# Side-chain swaps in a minibinder against a LytTR family protein

The target was the LytTR family DNA-binding domain-containing protein from Lactobacillus delbrueckii.

Target sequence: MGDQSCIYTADQKVISSEPLKYWEKQLDSALFGRVSRQYIVAYQHISDLKHNQLYLAGLKQPIQLPRRQVKAVEAAWLDYLRFYAQPL

Starting minibinder: NLIDKIAKVDLSLSAKVALYKFLNNNRAIFEEIPPEEYKEAFKKKVDDPKFKEKAAELIKEIEDARDELAKKPGSDSIVKDLDEKLKVIKAAQ

Modelled complex:
């Protein structure tokens, strides 16, 4: 937890020695977003967002969003869905 | 552009998500193929086992979003266009 970060992709959880601030700068912000102190998610893996909880395909537990992040995550996810085709 | 029209309507998150997924995932059909050919194009997609697994739930979500949209002022033409597309996907099942 201290020096490691976790990035959720389509089929894999990636553990990295780089901090999340590094990955936030490297990843395409139209496709990936930092949703909390602990998580960067690919928007294509979001299955639902309700009750301030972000549900990801393939992840059993939802990610609890900080209240102040909910609207920003909603907007970014909607922009992703509007402009990008999603595989079924 | 139907997605752009829907983006301007004050709809719930769940309604926008369902409609954007529907229209954008089928963009190749709705934007590149004449409407009279939609049914045949969707039959090819319906044969995909991944689509069949989710089709009933997807249709339900789209119908709920359409019903919310229909309550909004100035939505008649958007709803009509959406209903025509939804009718085609339902008939292809």
């Amino acid at each position: 937890m201290g020096d490691q970060s976790c990035i959720y992709t389509a089929d894999q959880k990636v553990i990295s020695s780089e901090p999340l601030k590094y990955w936030e700068k490297q990843l395409d912000s139209a496709l990936f977003g930092r949703v909390s102190r602990q998580y960067i998610v690919a928007y294509q893996h979001i299955s639902d967002l309700k009750h301030n909880q972000l549900y990801l395909a393939g992840l059993k537990q939802p990610i609890q969003l900080p209240r102040r992040q909910v609207k920003a995550v909603e907007a970014a996810w909607l922009d992703y869905l509007r402009f990008y085709a999603q595989p079924l | 552009n139907l997605i752009d029209k829907i983006a301007k309507v004050d709809l719930s998150l769940s309604a926008k998500v369902a409609l954007y997924k529907f229209l954008n995932n089928n963009r190749a059909i709705f934007e590149e193929i004449p409407p009279e050919e939609y049914k045949e194009a969707f039959k090819k997609k319906v044969d995909d086992p991944k689509f069949k697994e989710k089709a009933a739930e997807l249709i339900k979500e789209i119908e709920d979003a359409r019903d919310e949209l229909a309550k909004k002022p100035g939505s008649d033409s958007i709803v009509k266009d959406l209903d025509e597309k939804l009718k085609v996907i339902k008939a292809a099942q």

Every structure and binding outcome here came from a computational prediction, and none was measured at the bench.

## 1. Tyr20Phe and Lys21Arg

Tyr20Phe with Lys21Arg likely made the binder neither tighter nor looser, by prediction, than the starting design, which remained the baseline. On binder helix 2, Phe20 lay against the target's Leu78, Leu81 and Arg82 just as the tyrosine had, suggesting that the hydroxyl mattered little. Lys21 had rested on target Leu81, whereas the arginine hydrogen-bonded to the backbone of target Ile46.

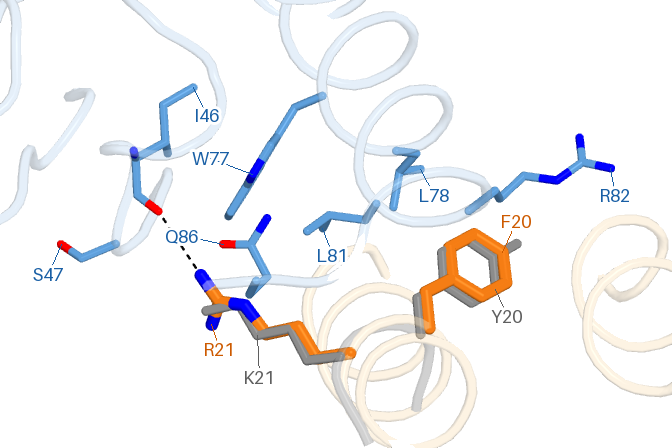
Tyr20Phe and Lys21Arg, with old side chains in gray, new ones in orange, and target residues including Ile46, Leu78, Leu81 and Arg82 in blue. These views use one predicted model apiece and draw its polar contacts as dashes; the text goes by what most predictions agree on, which may be fewer bonds.

## 2. Lys21Glu and Asn25Leu

Computed binding for Lys21Glu with Asn25Leu was essentially unaltered, and neither swap was kept. Glu21 only grazed target Leu81. Binder position 25 traded its packing and backbone hydrogen bond at target Gln86 for packing and a main-chain hydrogen bond at target Leu88. Meanwhile, the binder's Asn24 and Phe51 let go of target Tyr84 and Leu88, respectively, so gains and losses may have cancelled.

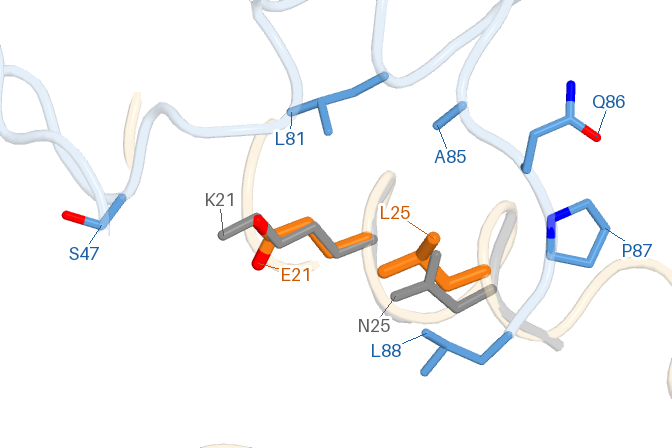
Lys21Glu and Asn25Leu beside target Leu81, Gln86 and Leu88.

## 3. Val17Leu and Asn25Arg

The variant with Val17Leu and Asn25Arg looked like a far worse predicted binder than the baseline and was dropped. Val17 had nestled against target Trp77 and Leu81, and Asn25 against target Gln86, but the variant could not be placed reliably. Leucine may have crowded a snug site, though the long, charged arginine could also have been responsible.

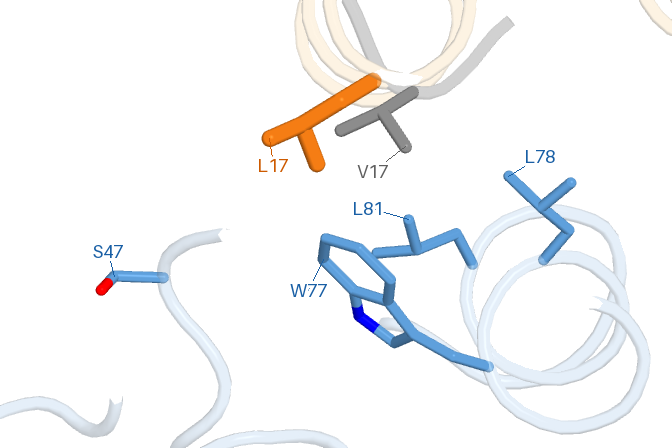
Val17Leu near target Trp77, Leu78 and Leu81.

## 4. Asp4Glu and Ala7Leu

Given Asp4Glu and Ala7Leu, the model expected greatly diminished binding, so the baseline stood. Both helix 1 residues had met target Arg82, Asp4 through a salt bridge and Ala7 through packing. No convincing complex emerged afterwards. Since glutamate preserved the charge, added length or bulk around the arginine seemed the likelier problem.

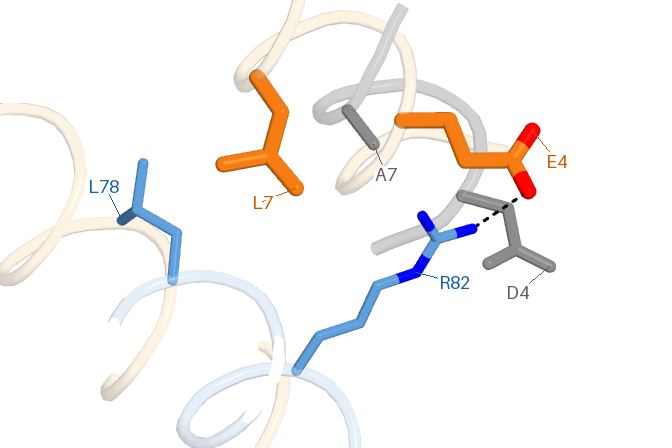
Asp4Glu and Ala7Leu beside target Arg82.

## 5. Asn24Gln

Asn24Gln likely made the binder tighter, according to the prediction, and this variant became the baseline. Asn24 had hydrogen-bonded to the target backbone at Leu81 and Tyr84. Glutamine, one methylene longer, bonded to it at Leu81 and Arg82 and also leaned on target Ala85. Its reach plausibly suited the end of this target helix, where backbone carbonyls tend to lack partners.

Nearby, binder Asn25 left target Gln86 for Leu88, and binder Arg27 lost its hydrogen bond to the backbone of target Arg82.

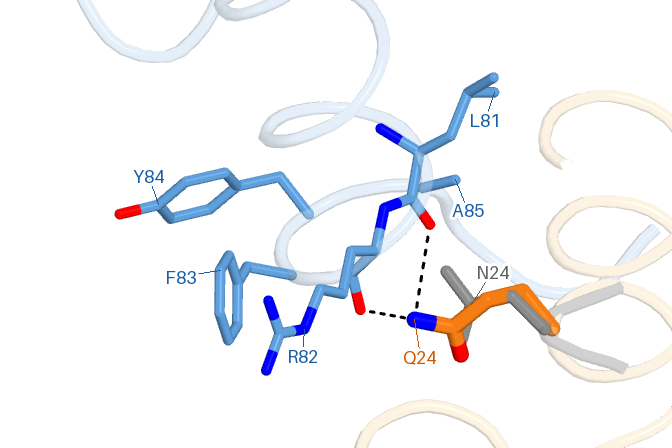
Asn24Gln with target Leu81, Arg82, Tyr84 and Ala85.

## 6. Leu13Ala and Lys16Arg

For Leu13Ala with Lys16Arg, the computation gave much weaker binding, and the pair was discarded. Leu13 had covered target Glu74 and Leu78, with Lys16 also lying along Leu78. The variant had no dependable placement. Trimming leucine to a methyl probably removed useful hydrophobic surface, although the arginine's effect could not be separated.

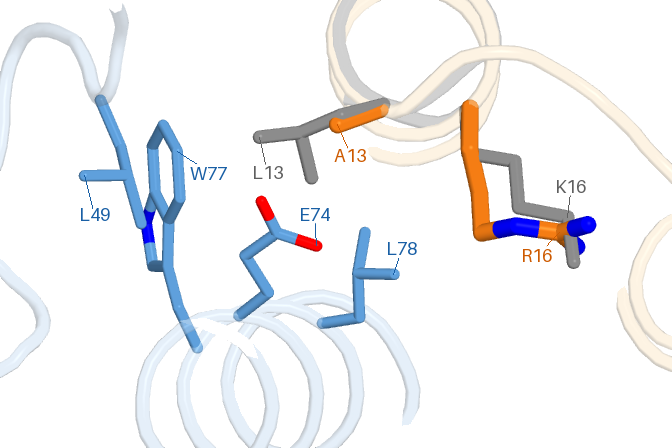
Leu13Ala and Lys16Arg laid onto the earlier design's pose, near target Glu74 and Leu78.

## 7. Leu13Ile and Val17Leu

In the model, the Leu13Ile and Val17Leu variant looked like a much poorer binder, leaving the baseline in place. The original pair had spanned target Glu74, Trp77, Leu78 and Leu81, while the new pair gave no trustworthy arrangement. Both swaps preserved hydrophobicity, which pointed to shape as the issue. Val17Leu had now appeared in two large losses, though never alone.

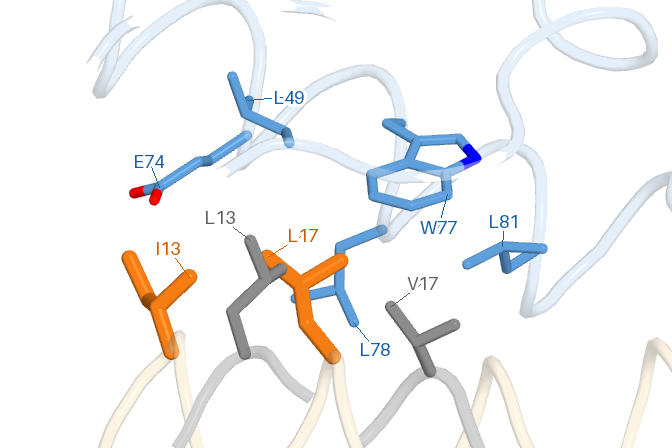
Leu13Ile and Val17Leu with target Glu74, Trp77, Leu78 and Leu81.

## 8. Leu13Asp and Tyr20Arg

With Leu13Asp and Tyr20Arg, expected binding was sharply diminished, and neither was retained. Leu13 and Tyr20 had both touched target Leu78, and the ring had also covered target Leu81 and Arg82. The new contacts were uncertain, but burying charges against leucines is costly, and target Arg82 may have repelled the incoming arginine.

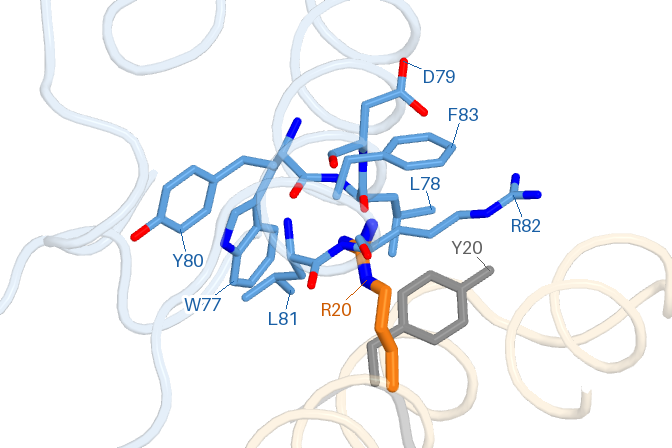
Tyr20Arg laid onto the earlier design's pose, near target Leu78, Leu81 and Arg82.

## 9. Leu13Tyr and Gln24Glu

Leu13Tyr with Gln24Glu likely made the modelled binder far looser, so the baseline held. No well-defined complex formed. Tyrosine may have been too large for leucine's place against target Glu74 and Leu78. Charged glutamate, unlike glutamine, also could not have donated hydrogen bonds to the backbone of target Leu81 and Arg82.

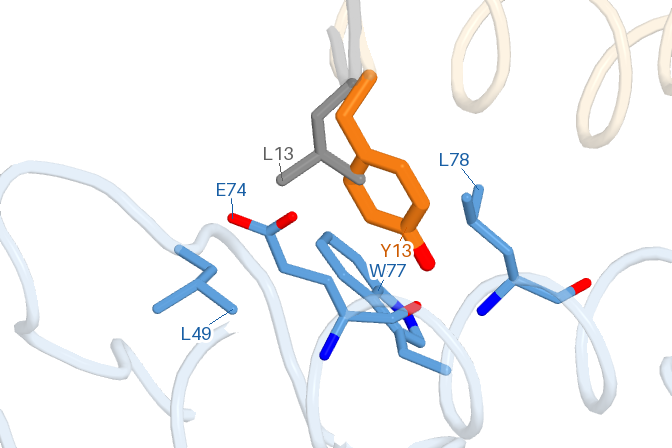
Leu13Tyr laid onto the earlier design's pose, near target Leu49, Glu74 and Leu78.

## 10. Asp4Gln and Ala7Glu

Binding computed for Asp4Gln with Ala7Glu was far weaker, and the variant was set aside. It removed the charge that had paired with target Arg82 and put an acid where the small Ala7 had fitted against that residue. The binder found no reliable position, suggesting that a carboxylate one helical turn along was no substitute for the original arrangement.

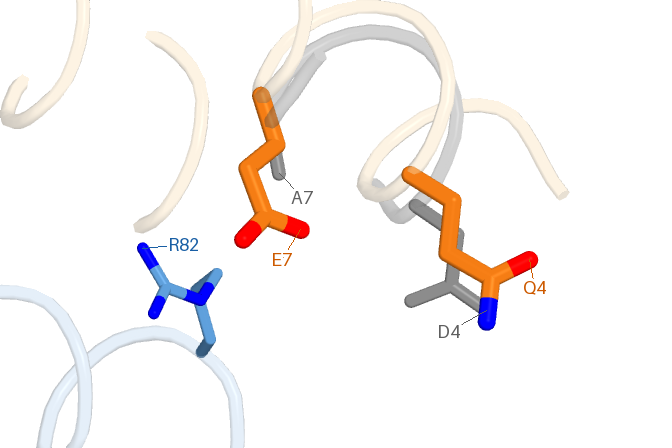
Asp4Gln and Ala7Glu around target Arg82.

## 11. Ile3Ala and Phe51Asn

The Ile3Ala and Phe51Asn variant looked neither better nor worse in predicted binding and was not adopted. Ile3 had rested against target Arg82, which alanine scarcely reached, and binder Asn25 lost touch with target Leu88. Neither contact appeared essential. Binder position 51 had no consistent target partner in either the baseline or the variant.

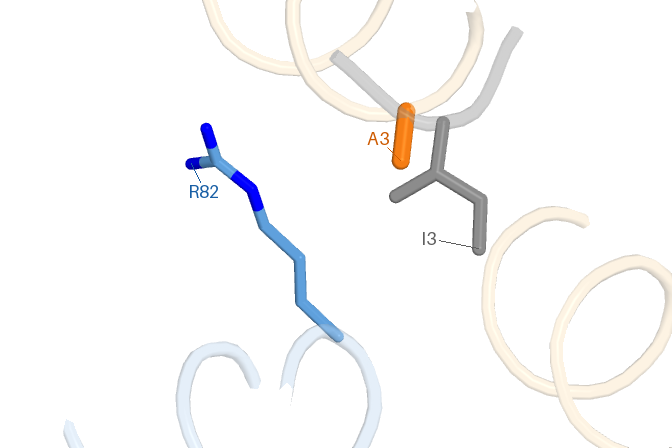
Ile3Ala beside target Arg82.

## 12. Leu13Tyr

Given Leu13Tyr alone, the model expected severely diminished binding, and leucine stayed. Its fit against target Glu74 and Leu78 gave way to a complex too uncertain to interpret. This swap was therefore enough for a large loss, probably because the rigid phenol did not fit, and variant 9 could say little about Gln24Glu.

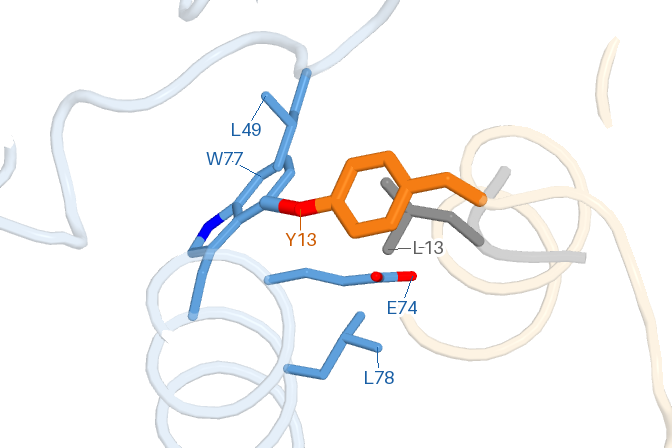
Leu13Tyr with target Leu49, Glu74, Trp77 and Leu78.

## 13. Lys45Arg and Leu58Glu

Lys45Arg with Leu58Glu likely tightened the binder, as modelled, and both entered the baseline. Lys45, on helix 3, had made no lasting target contact, whereas arginine hydrogen-bonded to the backbone of the target's terminal Leu88. Binder position 58, on helix 4, had no regular partner before or after. The far-reaching guanidinium offered a plausible explanation, but neither swap was tested alone.

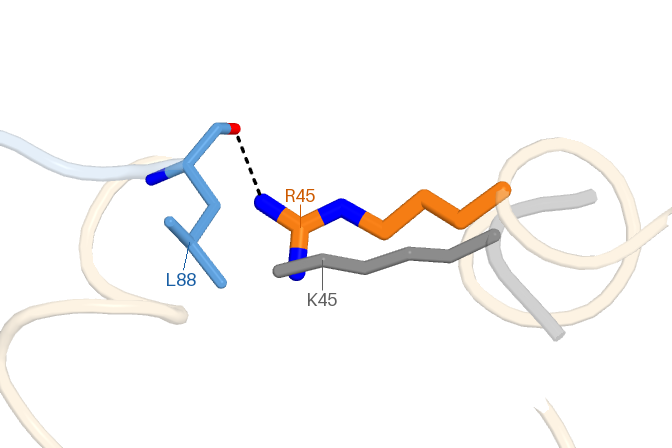
Lys45Arg beside target Leu88.

## 14. Lys54Phe

The computed result for Lys54Phe was roughly unaltered binding, so lysine was retained. Neither side chain at this helix 4 position engaged the target consistently, and the added aromatic surface presumably had nothing there to bury against.

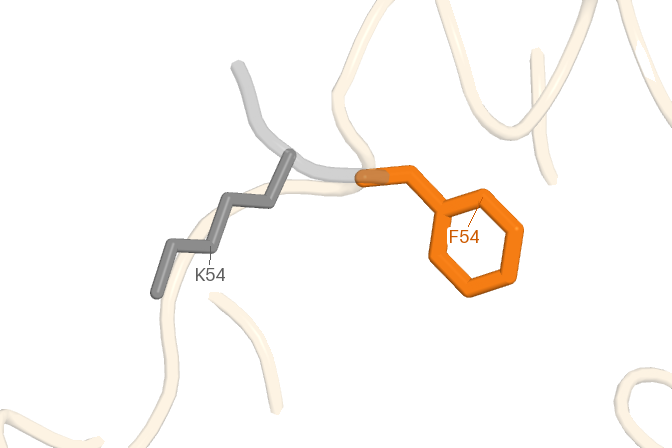
Lys54Phe, with no target residue near enough to draw.

## 15. Asp4Gln and Gln24Arg

The Asp4Gln and Gln24Arg variant looked, in prediction, like a far worse binder and was rejected. Asp4 had formed the salt bridge to target Arg82, and Gln24 had bonded to the target backbone at Leu81 and Arg82. No credible binding geometry remained. Removing an acid while adding a base plausibly made the surroundings of that target arginine too positive.

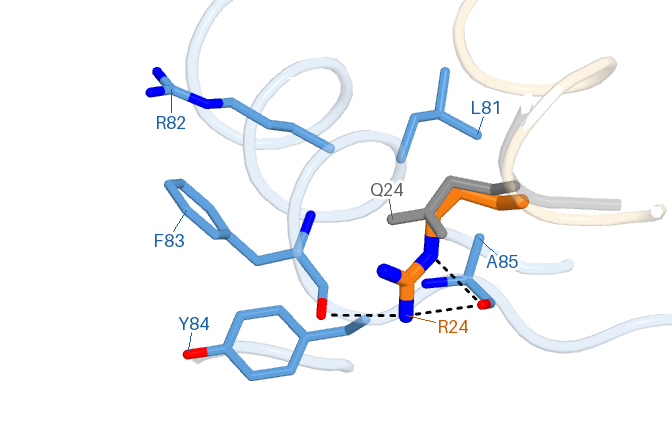
Gln24Arg near target Leu81, Arg82 and Ala85.

## 16. Val17Glu and Arg45Lys

With Val17Glu and Arg45Lys, binding was expected to fall steeply, and the baseline was unchanged. The model could not settle on a complex. Glutamate put a charge where valine had met target Trp77 and Leu81, while the reversion removed the arginine that had reached target Leu88. Earlier designs had docked with Lys45, making Val17Glu the stronger suspect.

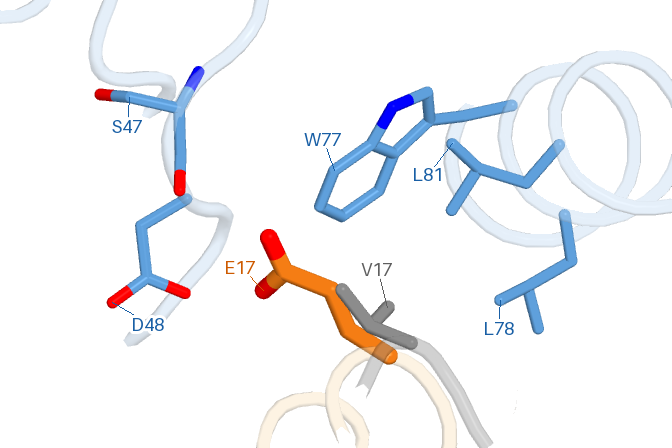
Val17Glu near target Trp77, Leu78 and Leu81.

## 17. Ile33Thr and Leu86Ile

Ile33Thr with Leu86Ile likely made for a tighter binder in the model, and both were carried forward. Neither binder position, 33 in a loop or 86 on helix 5, touched the target steadily before or after, so direct contacts did not explain the gain.

Elsewhere, binder Tyr38 gained a hydrogen bond to target Gln86 and packing against Pro87, and binder Gln24 regained contact with target Ala85. The binder's Asn25 and Arg27 lost hydrogen bonds to the target backbone at Leu88 and Ala85, respectively. The binder may have shifted subtly against the target's tail.

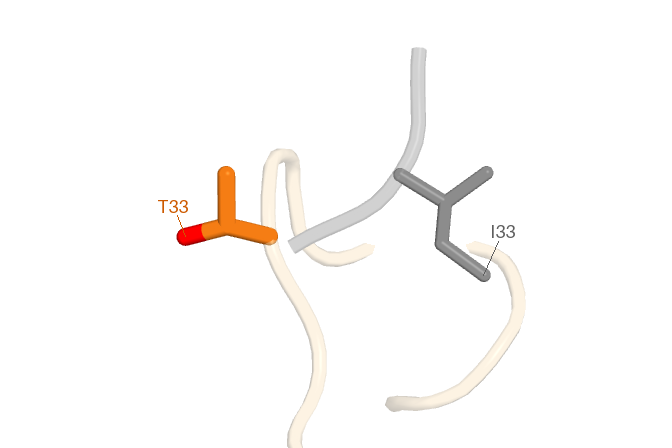
Ile33Thr, with the old binder laid onto the new pose and no target residue near enough to draw.

## The final design

Variant 17 was the best overall, with far better predicted binding than the start and a confidently modelled interface. It carried Asn24Gln, Ile33Thr, Lys45Arg, Leu58Glu and Leu86Ile.

Final sequence: NLIDKIAKVDLSLSAKVALYKFLQNNRAIFEETPPEEYKEAFKKRVDDPKFKEKAAEEIKEIEDARDELAKKPGSDSIVKDLDEKIKVIKAAQ

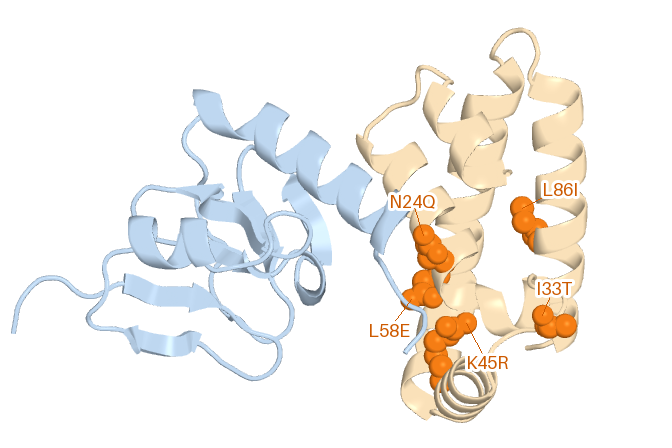
The whole final complex, with the target pale blue, the binder pale orange and side chains that differ from the start as orange spheres.

## What the predictions favored

The predictions favored a closely fitted hydrophobic face on binder helix 2, set against target Trp77, Leu78 and Leu81. That meant leucine at 13, a compact valine at 17 and an aromatic ring at 20. Every variant that altered 13 or 17 fared far worse, although only Leu13Tyr was tested alone.

Around target Arg82, the preferred binder residues were aspartate at 4 for the salt bridge and a small alanine at 7. Glutamine at 24, the only gain traced to a single swap, supplied an amide for the backbone at the end of the target helix.

The target's Gln86 to Leu88 tail accepted changing partners, ending with binder Arg27, Glu37, Tyr38 and Ala41, while the hydrogen bond from binder Arg45 was not among the final contacts. Binder positions 3, 21, 51 and 54 tolerated the swaps tried. The predictions argued against charge or altered shape at 13 and 17, charge at 20, and crowding target Arg82 or removing its acidic partner.